Student: Which surface of the target does this antibody cover? The target is a membrane protein from the bacterium Marinomonas ushuaiensis, and we begin from these two sequences.
Target: MEVKRFDSAEPYDAKGHFNMSAMRLQGKGVTNLEDYWVGFSTFLPGGGADKASAPTGKVYVVLKGEMTVTSSDGEVILGQYDSCYLPPNTERSIENKTNNPVQMLVISPN
Starting antibody, heavy and light variable domains: VH: QVQLQQSGAELVKPGASVKLSCTPSGFTYTNLFVQWVKQRPEQGLEWIGRIVPKYGNTKYDPKFQGKATITADTSSNTAYLQLSSLTSEDTAVYYCASAEPGDDSDYYFEYWGQGTTVTVSS VL: DIEMTQSPSSLGVSVGEKVTMSCKSSQNSSRFFGAGLFLAWYQQKPGQSPKLLIYWISKRASGVPDRFTGTGSGTDFTLTISSVKAEDLAVYYCQQGGRGSTTFGAGTKLELK

The predicted pose of the binder on its target:
């Protein structure tokens, strides 16, 4: 059993993201979890990620606030406890278009 | 500028051990992977393993388990590669490599050290 | 583990020619979320450390000239040099990553005729 305490997680700026802070909770060398990783992201008002794609799929789970996700499939607003799956190689952008912080889990294969 | 500075060349006898070092500098973030790669003379590249110096978490290619031990100094992010029970097959250049941490950027070797030549002489 | 097969092992070219080299993986990545391979290409000149050319199959690393192009999907990947220069004479390696493993191909040596 490998525990990562939230208060010990170190924030970093994720490449291609803005006005946000990311933390790794599991995997990616923080723990020995190899098949996927779990991130915790906080987005200030106007924060988000530029239009980009990745070779891995992503699951977003909104824990607080509202996050706008835009892809080739259209635009969706995710509220508290809403989630979405973005398949591999999906071009997407995300933005907190509200005046409140957004907290969101990011789950992805390695 | 971003650098990975490796320790100097080693000439060692069969059966001995050696410990190589790799010190990152100029990186924006401190939670980086340090990877180790072996290249025998006129041969290809072989991944040995990696460490996250900040957390001490390691991963090895099964082929190098028992041969290689990867450690780190958390304060400097210096990574070490120890090779045990040296044979002529361990004669190689050993590179360290790394990248800036990211969601999907950790799996390629953006920056490389200059390499450390280990010669095992019988 | 995933094996990476590069072909040809060596290739003779003239300056200005278009060059294509192949990298094939022994398996697709099969995971939750349907992830593909993290594929990269490296250039290594004699006496030098490898240099990253291409990552994520097709993205050029910083400072890499436009003549270098990566393509591919599934298990089949290609590095193309649109017009070879003398400075491109090197060994080229493909590399897969992800799922906690890393594998290099055996390399393709690019030589002048």
């Amino acid at each position: 059993m490998e525990v990562k305490r939230f208060d010990s997680a170190e924030p970093y700026d994720a490449k291609g993201h803005f006005n946000m802070s990311a933390m790794r909770l599991q995997g990616k060398g923080v723990t020995n979890l190899e098949d996927y990783w779990v991130g915790f992201s906080t987005f200030l008002p106007g924060g988000g990620a530029d239009k980009a794609s990745a070779p891995t799929g992503k699951v977003y789970v909104v824990l607080k606030g509202e996050m706008t996700v835009t892809s080739s499939d259209g635009e969706v607003i995710l509220g508290q406890y809403d989630s979405c799956y973005l398949p591999p190689n999906t071009e997407r952008s995300i933005e907190n278009k509200t005046n409140n912080p957004v907290q969101m889990l990011v789950i992805s294969p390695n | 500028q971003v650098q990975l500075q490796q320790s100097g060349a080693e000439l060692v006898k069969p059966g001995a051990s050696v410990k190589l070092s790799c010190t990152p500098s100029g990186f924006t973030y401190t939670n980086l992977f340090v990877q180790w790669v072996k290249q025998r003379p006129e041969q290809g590249l072989e991944w040995i393993g990696r460490i996250v110096p900040k957390y001490g978490n390691t991963k090895y290619d099964p082929k190098f388990q028992g041969k290689a031990t990867i450690t780190a100094d958390t304060s400097s992010n210096t990574a070490y590669l120890q090779l045990s029970s040296l044979t002529s097959e361990d004669t190689a250049v050993y590179y360290c490599a790394s990248a800036e941490p990211g969601d999907d950027s950790d799996y390629y070797f953006e920056y490389w050290g200059q390499g450390t030549t280990v010669t095992v002489s019988s | 583990d995933i094996e990476m097969t590069q072909s040809p092992s060596s290739l003779g070219v003239s300056v200005g020619e278009k060059v294509t080299m192949s990298c094939k993986s022994s398996q697709n990545s099969s995971r939750f979320f349907g992830a593909g391979l993290f594929l990269a290409w490296y250039q290594q000149k004699p006496g030098q450390s490898p240099k990253l050319l291409i990552y994520w199959i097709s993205k050029r690393a910083s400072g890499v000239p436009d003549r270098f192009t990566g393509t591919g999907s599934g298990t089949d990947f290609t590095l193309t040099i649109s017009s070879v220069k003398a400075e491109d004479l090197a060994v080229y390696y493909c590399q897969q990553g992800g799922r906690g493993s890393t594998t290099f191909g055996a390399g393709t040596k690019l030589e002048l005729k």

Tutor: It covers a mixed surface. The heavy chain lies over a charged region of the target that includes Glu10, Arg24, Lys28 and Glu34, with Trp37 close by. The light chain covers a less polar patch: Pro55, Thr56 and the strand from Ile107 to Pro109. Residues are numbered sequentially along each chain. Structures and outcomes alike are computed: a structure prediction model's interface score, not a laboratory assay, settles each comparison.

Student: True or false: the heavy D103L + light G34N + light G98D mutant would outperform the baseline in binding the target.

Tutor: False; it is predicted to underperform. In the baseline, heavy Asp103 in CDR-H3 hydrogen-bonds through its backbone to the target's Lys28 and rests on Trp37. Light Gly34 (CDR-L1) and Gly98 (CDR-L3) make only slight contact. The mutant's modelled pose is too uncertain to read new contacts from. Leu removes a negative charge near Lys28, which may hurt, but three substitutions came together and none can be singled out. The baseline stays.

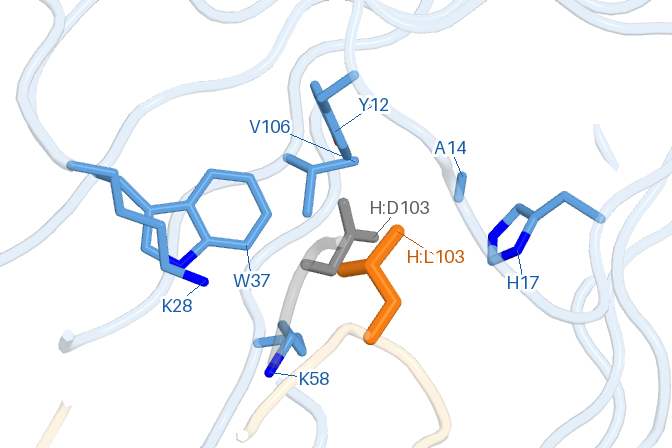
Heavy D103L, with the old side chain gray, the new one orange and target residues, including Lys28, Trp37 and Lys58, in blue. Each close-up shows one of several predicted models, with close polar atoms joined by dashes; only those that persist from model to model count as bonds in the text.

Student: Does light F33S render the binder less effective at binding the target?

Tutor: No, more effective, according to the prediction. That is surprising from the contacts. Phe33, in CDR-L1, hydrogen-bonds through its backbone to the target's Tyr85 and lies against Ile107, Ser108 and Pro109. Ser33 holds no lasting contact, and light Ala35 also loses its touch on Thr56. The listed contacts show only losses, so they don't explain the gain. Ser33 joins the baseline.

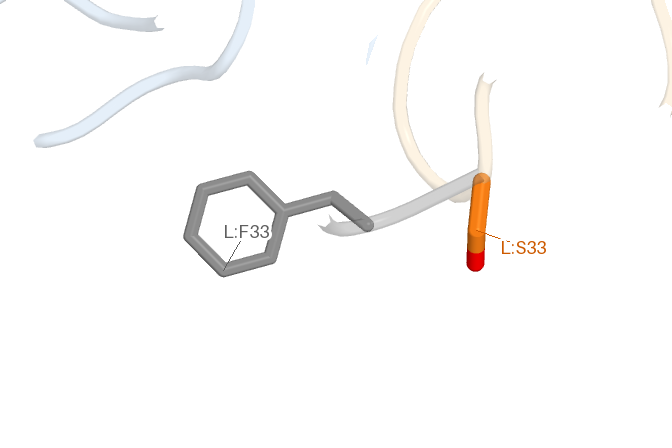
Light F33S, with the old binder laid onto the new pose; no target residue is close enough to be drawn.

Student: Tell me if heavy N31Q + heavy Y55L + light A35L compromises binding.

Tutor: No, predicted binding is intact, about level with the baseline. Heavy Tyr55, in CDR-H2, sits on the target's Lys4, Gly29 and Val30; Leu55 keeps only Val30. In CDR-H1, Gln31 still grazes Glu10, as Asn31 did, and now Val30 too. Light Leu35 settles on Pro109. Elsewhere, heavy Lys54 loses its salt bridge with Glu10 while heavy Asp106 gains one with Arg24, a trade that may help explain the tie. None of the three is adopted.

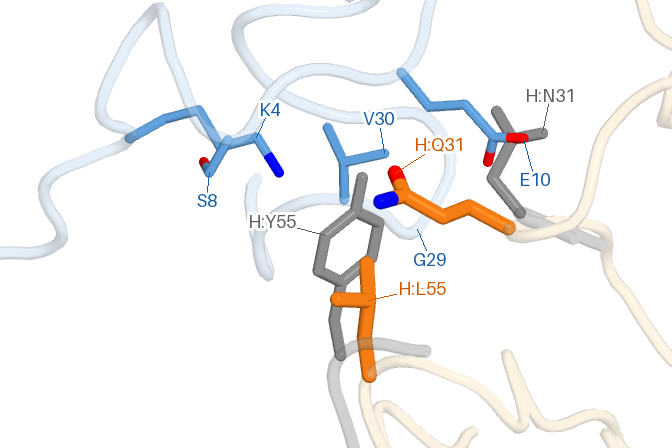
Heavy Y55L and N31Q, near target residues Lys4, Glu10, Gly29 and Val30.

Student: Would the heavy D103T + light G34W + light A35L mutant bind the target weaker than the baseline, or stronger?

Tutor: Weaker, most likely, and by a large predicted margin. In the current baseline, heavy Asp103 does more than at the start: it hydrogen-bonds to the target's Tyr12, forms a salt bridge with Arg24, and keeps Lys28 and Trp37. Light Gly34 pairs backbone to backbone with Gly57, and light Ala35 is a minor contact. The mutant has no dependable pose. Uncharged Thr cannot form the salt bridge with Arg24, a plausible part of the loss, though the trio cannot be separated. The baseline is unchanged.

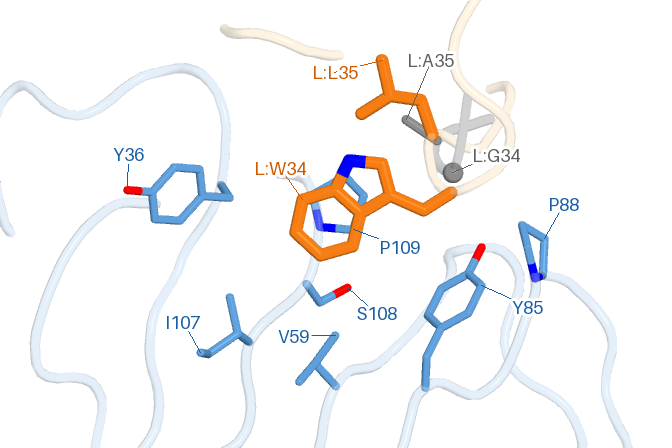
Light G34W and A35L, near target residues Val59, Tyr85, Ile107 and Pro109.

Student: Is heavy F33Y + heavy R50V + heavy D103H tolerated without loss of affinity?

Tutor: No, predicted affinity is lost, and heavily. Phe33, in CDR-H1, rests on the target's Lys28; Arg50, in CDR-H2, just brushes Glu34; Asp103 has the contacts already described. Again the model gives no pose to trust. His lacks the firm negative charge with which Asp pairs to Arg24, so that substitution may contribute, but the mutant doesn't isolate it. The baseline stands.

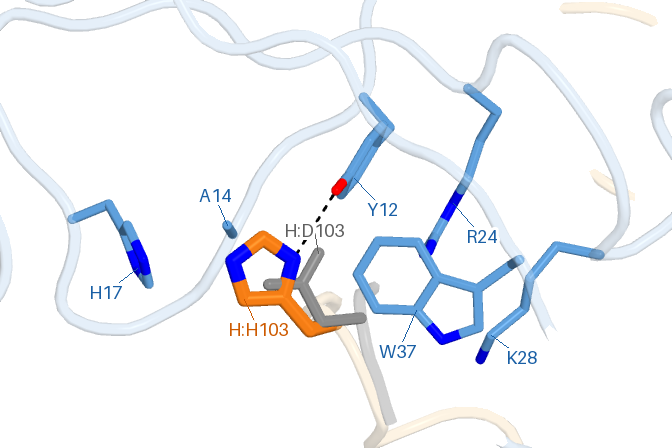
Heavy D103H, near target residues Tyr12, Arg24, Lys28 and Trp37.

Student: True or false: the heavy Y29S + heavy F33E + heavy G102L mutant would outperform the baseline.

Tutor: False; the prediction has it underperforming by a wide margin. Tyr29, in CDR-H1, lies along the target's Pro11, Tyr12 and Asp13, Phe33 covers Lys28, and Gly102, in CDR-H3, hydrogen-bonds through its backbone to Arg24. None of these can be traced in the mutant, whose pose is unreliable. Ser is much smaller than Tyr, so lost contact area could be one cause among three. Nothing is carried forward.

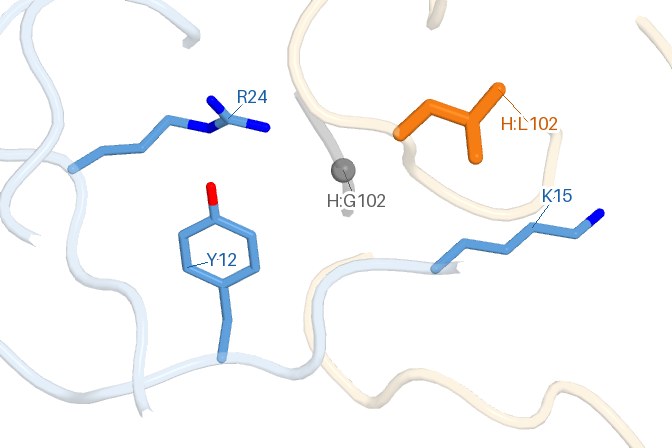
Heavy G102L, near target residues Tyr12, Lys15 and Arg24.

Student: Does heavy T30F + heavy F33R + heavy G102R render the binder less effective?

Tutor: Yes, far less effective, as predicted. Thr30, in CDR-H1, hydrogen-bonds to the target's Glu10, while Phe33 and Gly102 meet Lys28 and Arg24. The mutant's placement is too doubtful to compare contacts. The likely trouble is charge: the two new Arg side chains bring positive charge towards a Lys and an Arg. Which substitution costs most remains open, and the baseline stays.

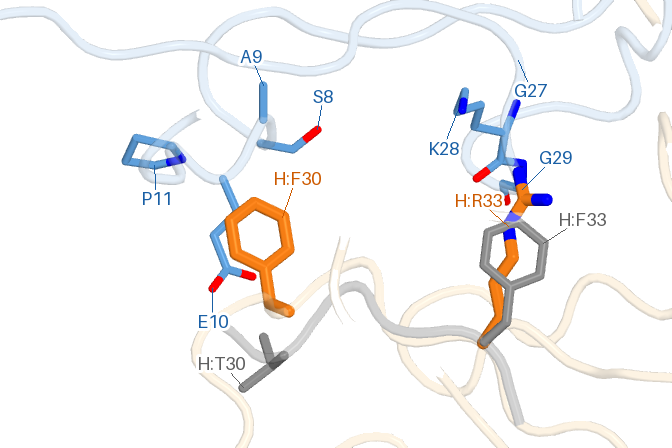
Heavy F33R and T30F, laid onto the earlier design's pose, near target residues Glu10, Lys28 and Gly29.

Student: Tell me if heavy R50N compromises binding.

Tutor: No, binding is predicted to stay intact, roughly equal to the baseline. Arg50 only skims the target's Glu34, and Asn50 makes no lasting contact. The pose shifts, and heavy Asp103 loses its salt bridge with Arg24, yet the outcome hardly moves. Arg50 probably contributes little, since its contact was so slight. A tie leaves Arg50 in place.

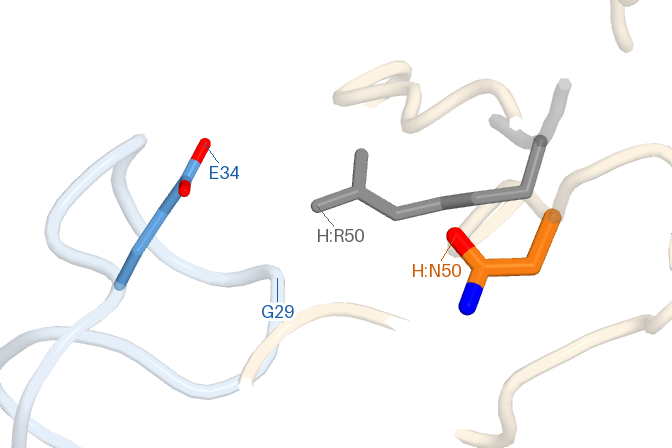
Heavy R50N, near target residues Gly29 and Glu34.

Student: Would the heavy G102Q + light A35V + light R99Q mutant bind weaker than the baseline, or stronger?

Tutor: Weaker, most likely, on the prediction. Heavy Gly102 offers its backbone to the target's Arg24. Light Ala35 lightly touches Pro55, Pro109 and Asn110, and light Arg99, in CDR-L3, lightly touches Asn110. The mutant's pose can't be relied on. Gln puts a sizeable side chain where Gly has none, which may crowd the contact, but the light-chain substitutions could also matter. The baseline is kept.

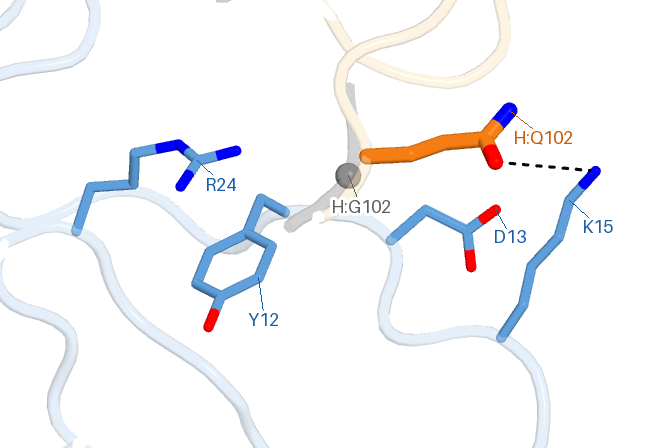
Heavy G102Q, near target residues Tyr12, Asp13, Lys15 and Arg24.

Student: Is heavy S105D + light S33F + light R99G tolerated without loss of affinity?

Tutor: Yes, and predicted affinity even improves. Heavy Ser105, in CDR-H3, had no lasting contact; Asp105 reaches the target's Lys15 and forms a salt bridge. Light Phe33 returns but makes no steady contact in this pose, and light Gly99 just meets Glu34 and Asn110. Heavy Gly102 also gains a backbone hydrogen bond to Lys28, and heavy Tyr107 now rests on that Lys. The new pairing of opposite charges is a reasonable explanation, though not an isolated one. All three substitutions enter the baseline.

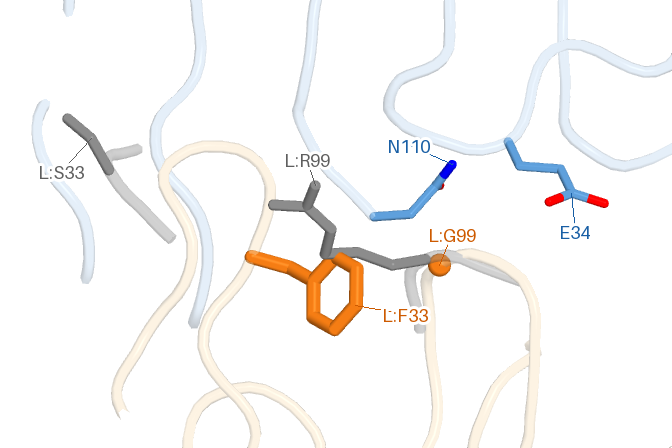
Light S33F and R99G, with the old binder laid onto the new pose, near target residues Glu34 and Asn110.

Student: True or false: the heavy N31G + heavy Y55F + light S30D mutant would outperform the baseline.

Tutor: True, it is predicted to outperform it. Heavy Phe55 keeps Tyr55's place on the target's Gly29 and Val30. Gly31 makes only slight contact, now with Glu10 and Arg24, and light Asp30, like Ser30, has no steady contact. Nearby, heavy Tyr29 gains Glu10 and Arg24 but gives up Asp13, and heavy Thr30 settles on Glu10. Phe retains the aromatic ring without the polar hydroxyl, which may suit Val30. The three are carried forward together, so credit is shared.

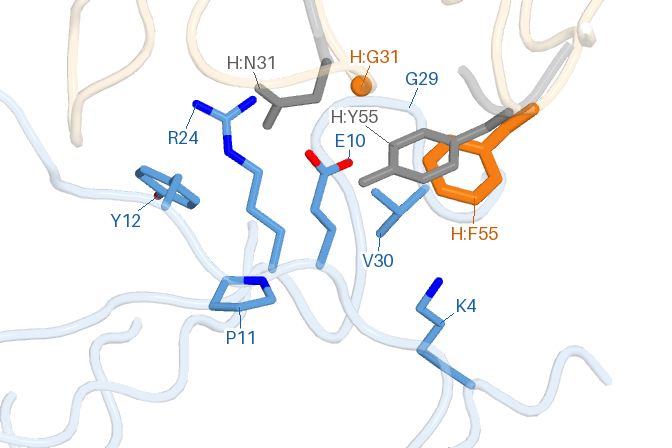
Heavy Y55F and N31G, near target residues Glu10, Arg24, Gly29 and Val30.

Student: Does heavy F55Y + heavy Y107W + light F33H render the binder less effective?

Tutor: Yes, much less effective by prediction. Heavy Tyr55 keeps Val30 but loses Gly29. Heavy Tyr107, which hydrogen-bonds to the target's Asn110 and rests on it, becomes a Trp with no lasting contact. Light Phe33 now lies against Val59, Ile107, Ser108 and Pro109, whereas His33 barely reaches Pro109. Heavy Asp104 also lets go of Pro55 and Thr56. More polar His probably suits that largely nonpolar patch less well than Phe, but the blame is shared. The baseline holds.

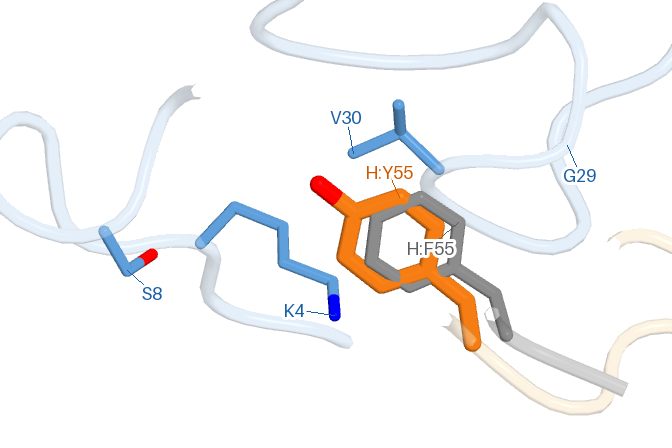
Heavy F55Y, near target residues Lys4, Gly29 and Val30.

Student: Tell me if heavy G102Q, on its own, compromises binding.

Tutor: Yes, predicted binding is badly compromised. This time the substitution stands alone, so the loss belongs to position 102. Gly102's backbone hydrogen bond to the target's Arg24 can't be confirmed in the mutant, whose pose is unreliable. The added side chain may simply not fit. Leu and Arg here also appeared only in losing mutants. Gly102 remains.

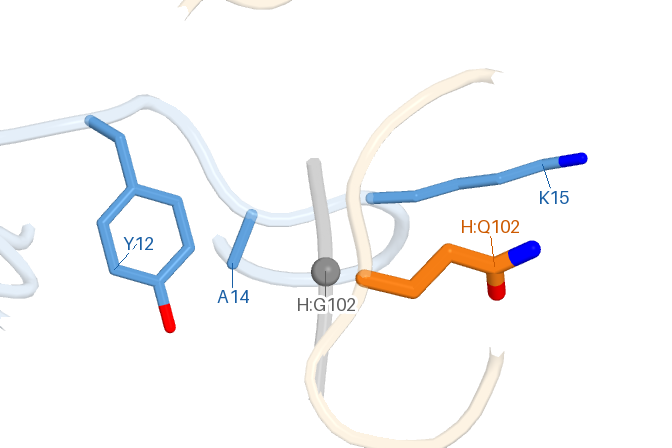
Heavy G102Q, near target residues Tyr12, Ala14 and Lys15.

Student: Would the heavy F33Y mutant bind weaker than the baseline, or stronger?

Tutor: Weaker, most likely, with a large predicted drop. Yet Tyr33 still rests on the target's Lys28 and even gains side-chain hydrogen bonds to the backbone of Lys28 and Gly29. The losses lie elsewhere: heavy Tyr29 leaves Arg24, Phe55 leaves Gly29, and Pro101 drops its backbone pairing with Lys15. Three CDR-H3 acids meanwhile gain salt bridges. The contacts don't fully explain the result; perhaps the extra polar hydroxyl disturbs the surrounding fit. Phe33 stays.

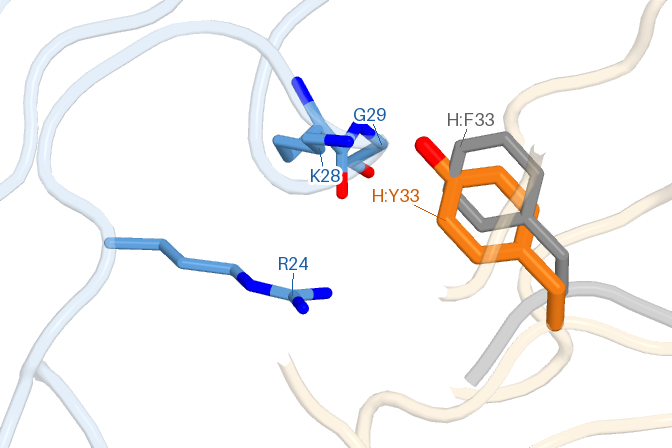
Heavy F33Y, near target residues Arg24, Lys28 and Gly29.

Student: Is heavy D104H tolerated without loss of affinity?

Tutor: No, affinity is predicted to fall sharply. Asp104, in CDR-H3, sits against the target's Pro55, hydrogen-bonds to Thr56 and forms a salt bridge with Lys58. His104 rests on Ala54 and Thr56 instead. Heavy Asp103 picks up a salt bridge with Lys58, but heavy Glu100 and Pro101 lose their contacts with Lys15. Losing Asp104's negative charge beside Lys58 is the likeliest reason. The baseline is unchanged.

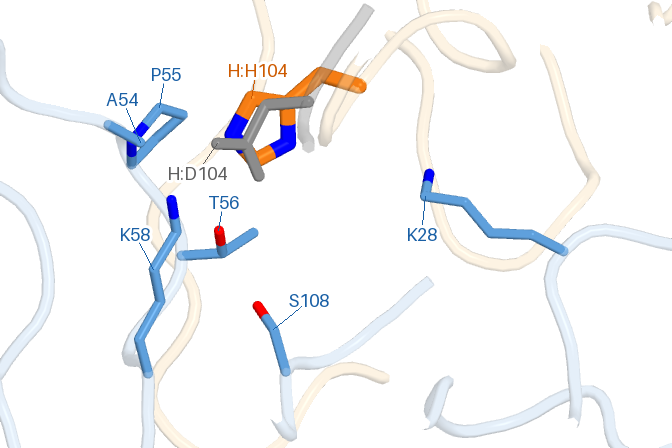
Heavy D104H, near target residues Pro55, Thr56 and Lys58.

Student: Which design is best overall?

Tutor: The baseline that gained heavy N31G + heavy Y55F + light S30D. It also carries heavy S105D and light R99G, while light Phe33 is back to its starting identity. It is predicted to be far better than the start, with moderate confidence in its interface.
Final antibody, heavy and light variable domains: VH: QVQLQQSGAELVKPGASVKLSCTPSGFTYTGLFVQWVKQRPEQGLEWIGRIVPKFGNTKYDPKFQGKATITADTSSNTAYLQLSSLTSEDTAVYYCASAEPGDDDDYYFEYWGQGTTVTVSS VL: DIEMTQSPSSLGVSVGEKVTMSCKSSQNSDRFFGAGLFLAWYQQKPGQSPKLLIYWISKRASGVPDRFTGTGSGTDFTLTISSVKAEDLAVYYCQQGGGGSTTFGAGTKLELK

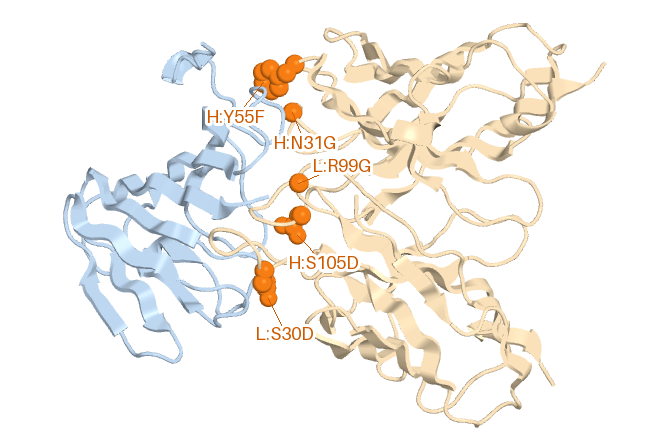
The whole final complex, with the target pale blue, the binder pale orange and side chains that differ from the start as orange spheres.

Student: So what does this target want from a binder?

Tutor: The predictions favor an acidic CDR-H3 facing the target's Arg24, Lys15, Lys28 and Lys58. Keep Asp at heavy 104, where His alone costs a great deal. Asp103 also looks worth keeping, though its replacements were only tried in company, and Asp105 arrived within a winning group. Heavy 102 should stay Gly: Gln fails there by itself.

In CDR-H1, keep Phe33 over Lys28, since even Tyr loses heavily. Tyr29 and Thr30 are sensible to retain, on weaker evidence. Heavy 55 seems to favor a nonpolar aromatic on Gly29 and Val30, though Leu was part of a tie. Heavy Arg50 has room to vary, since Asn does equally well.

On the light chain, small residues at 34 and 35 look safer, although Leu35 also appeared in a tie. Position 33 is unsettled: Ser beat Phe alone, Phe later returned in a winning group, and His appeared in a losing one. Above all, avoid adding positive charge near Lys28 and Arg24, or removing the acids that face the target's basic residues.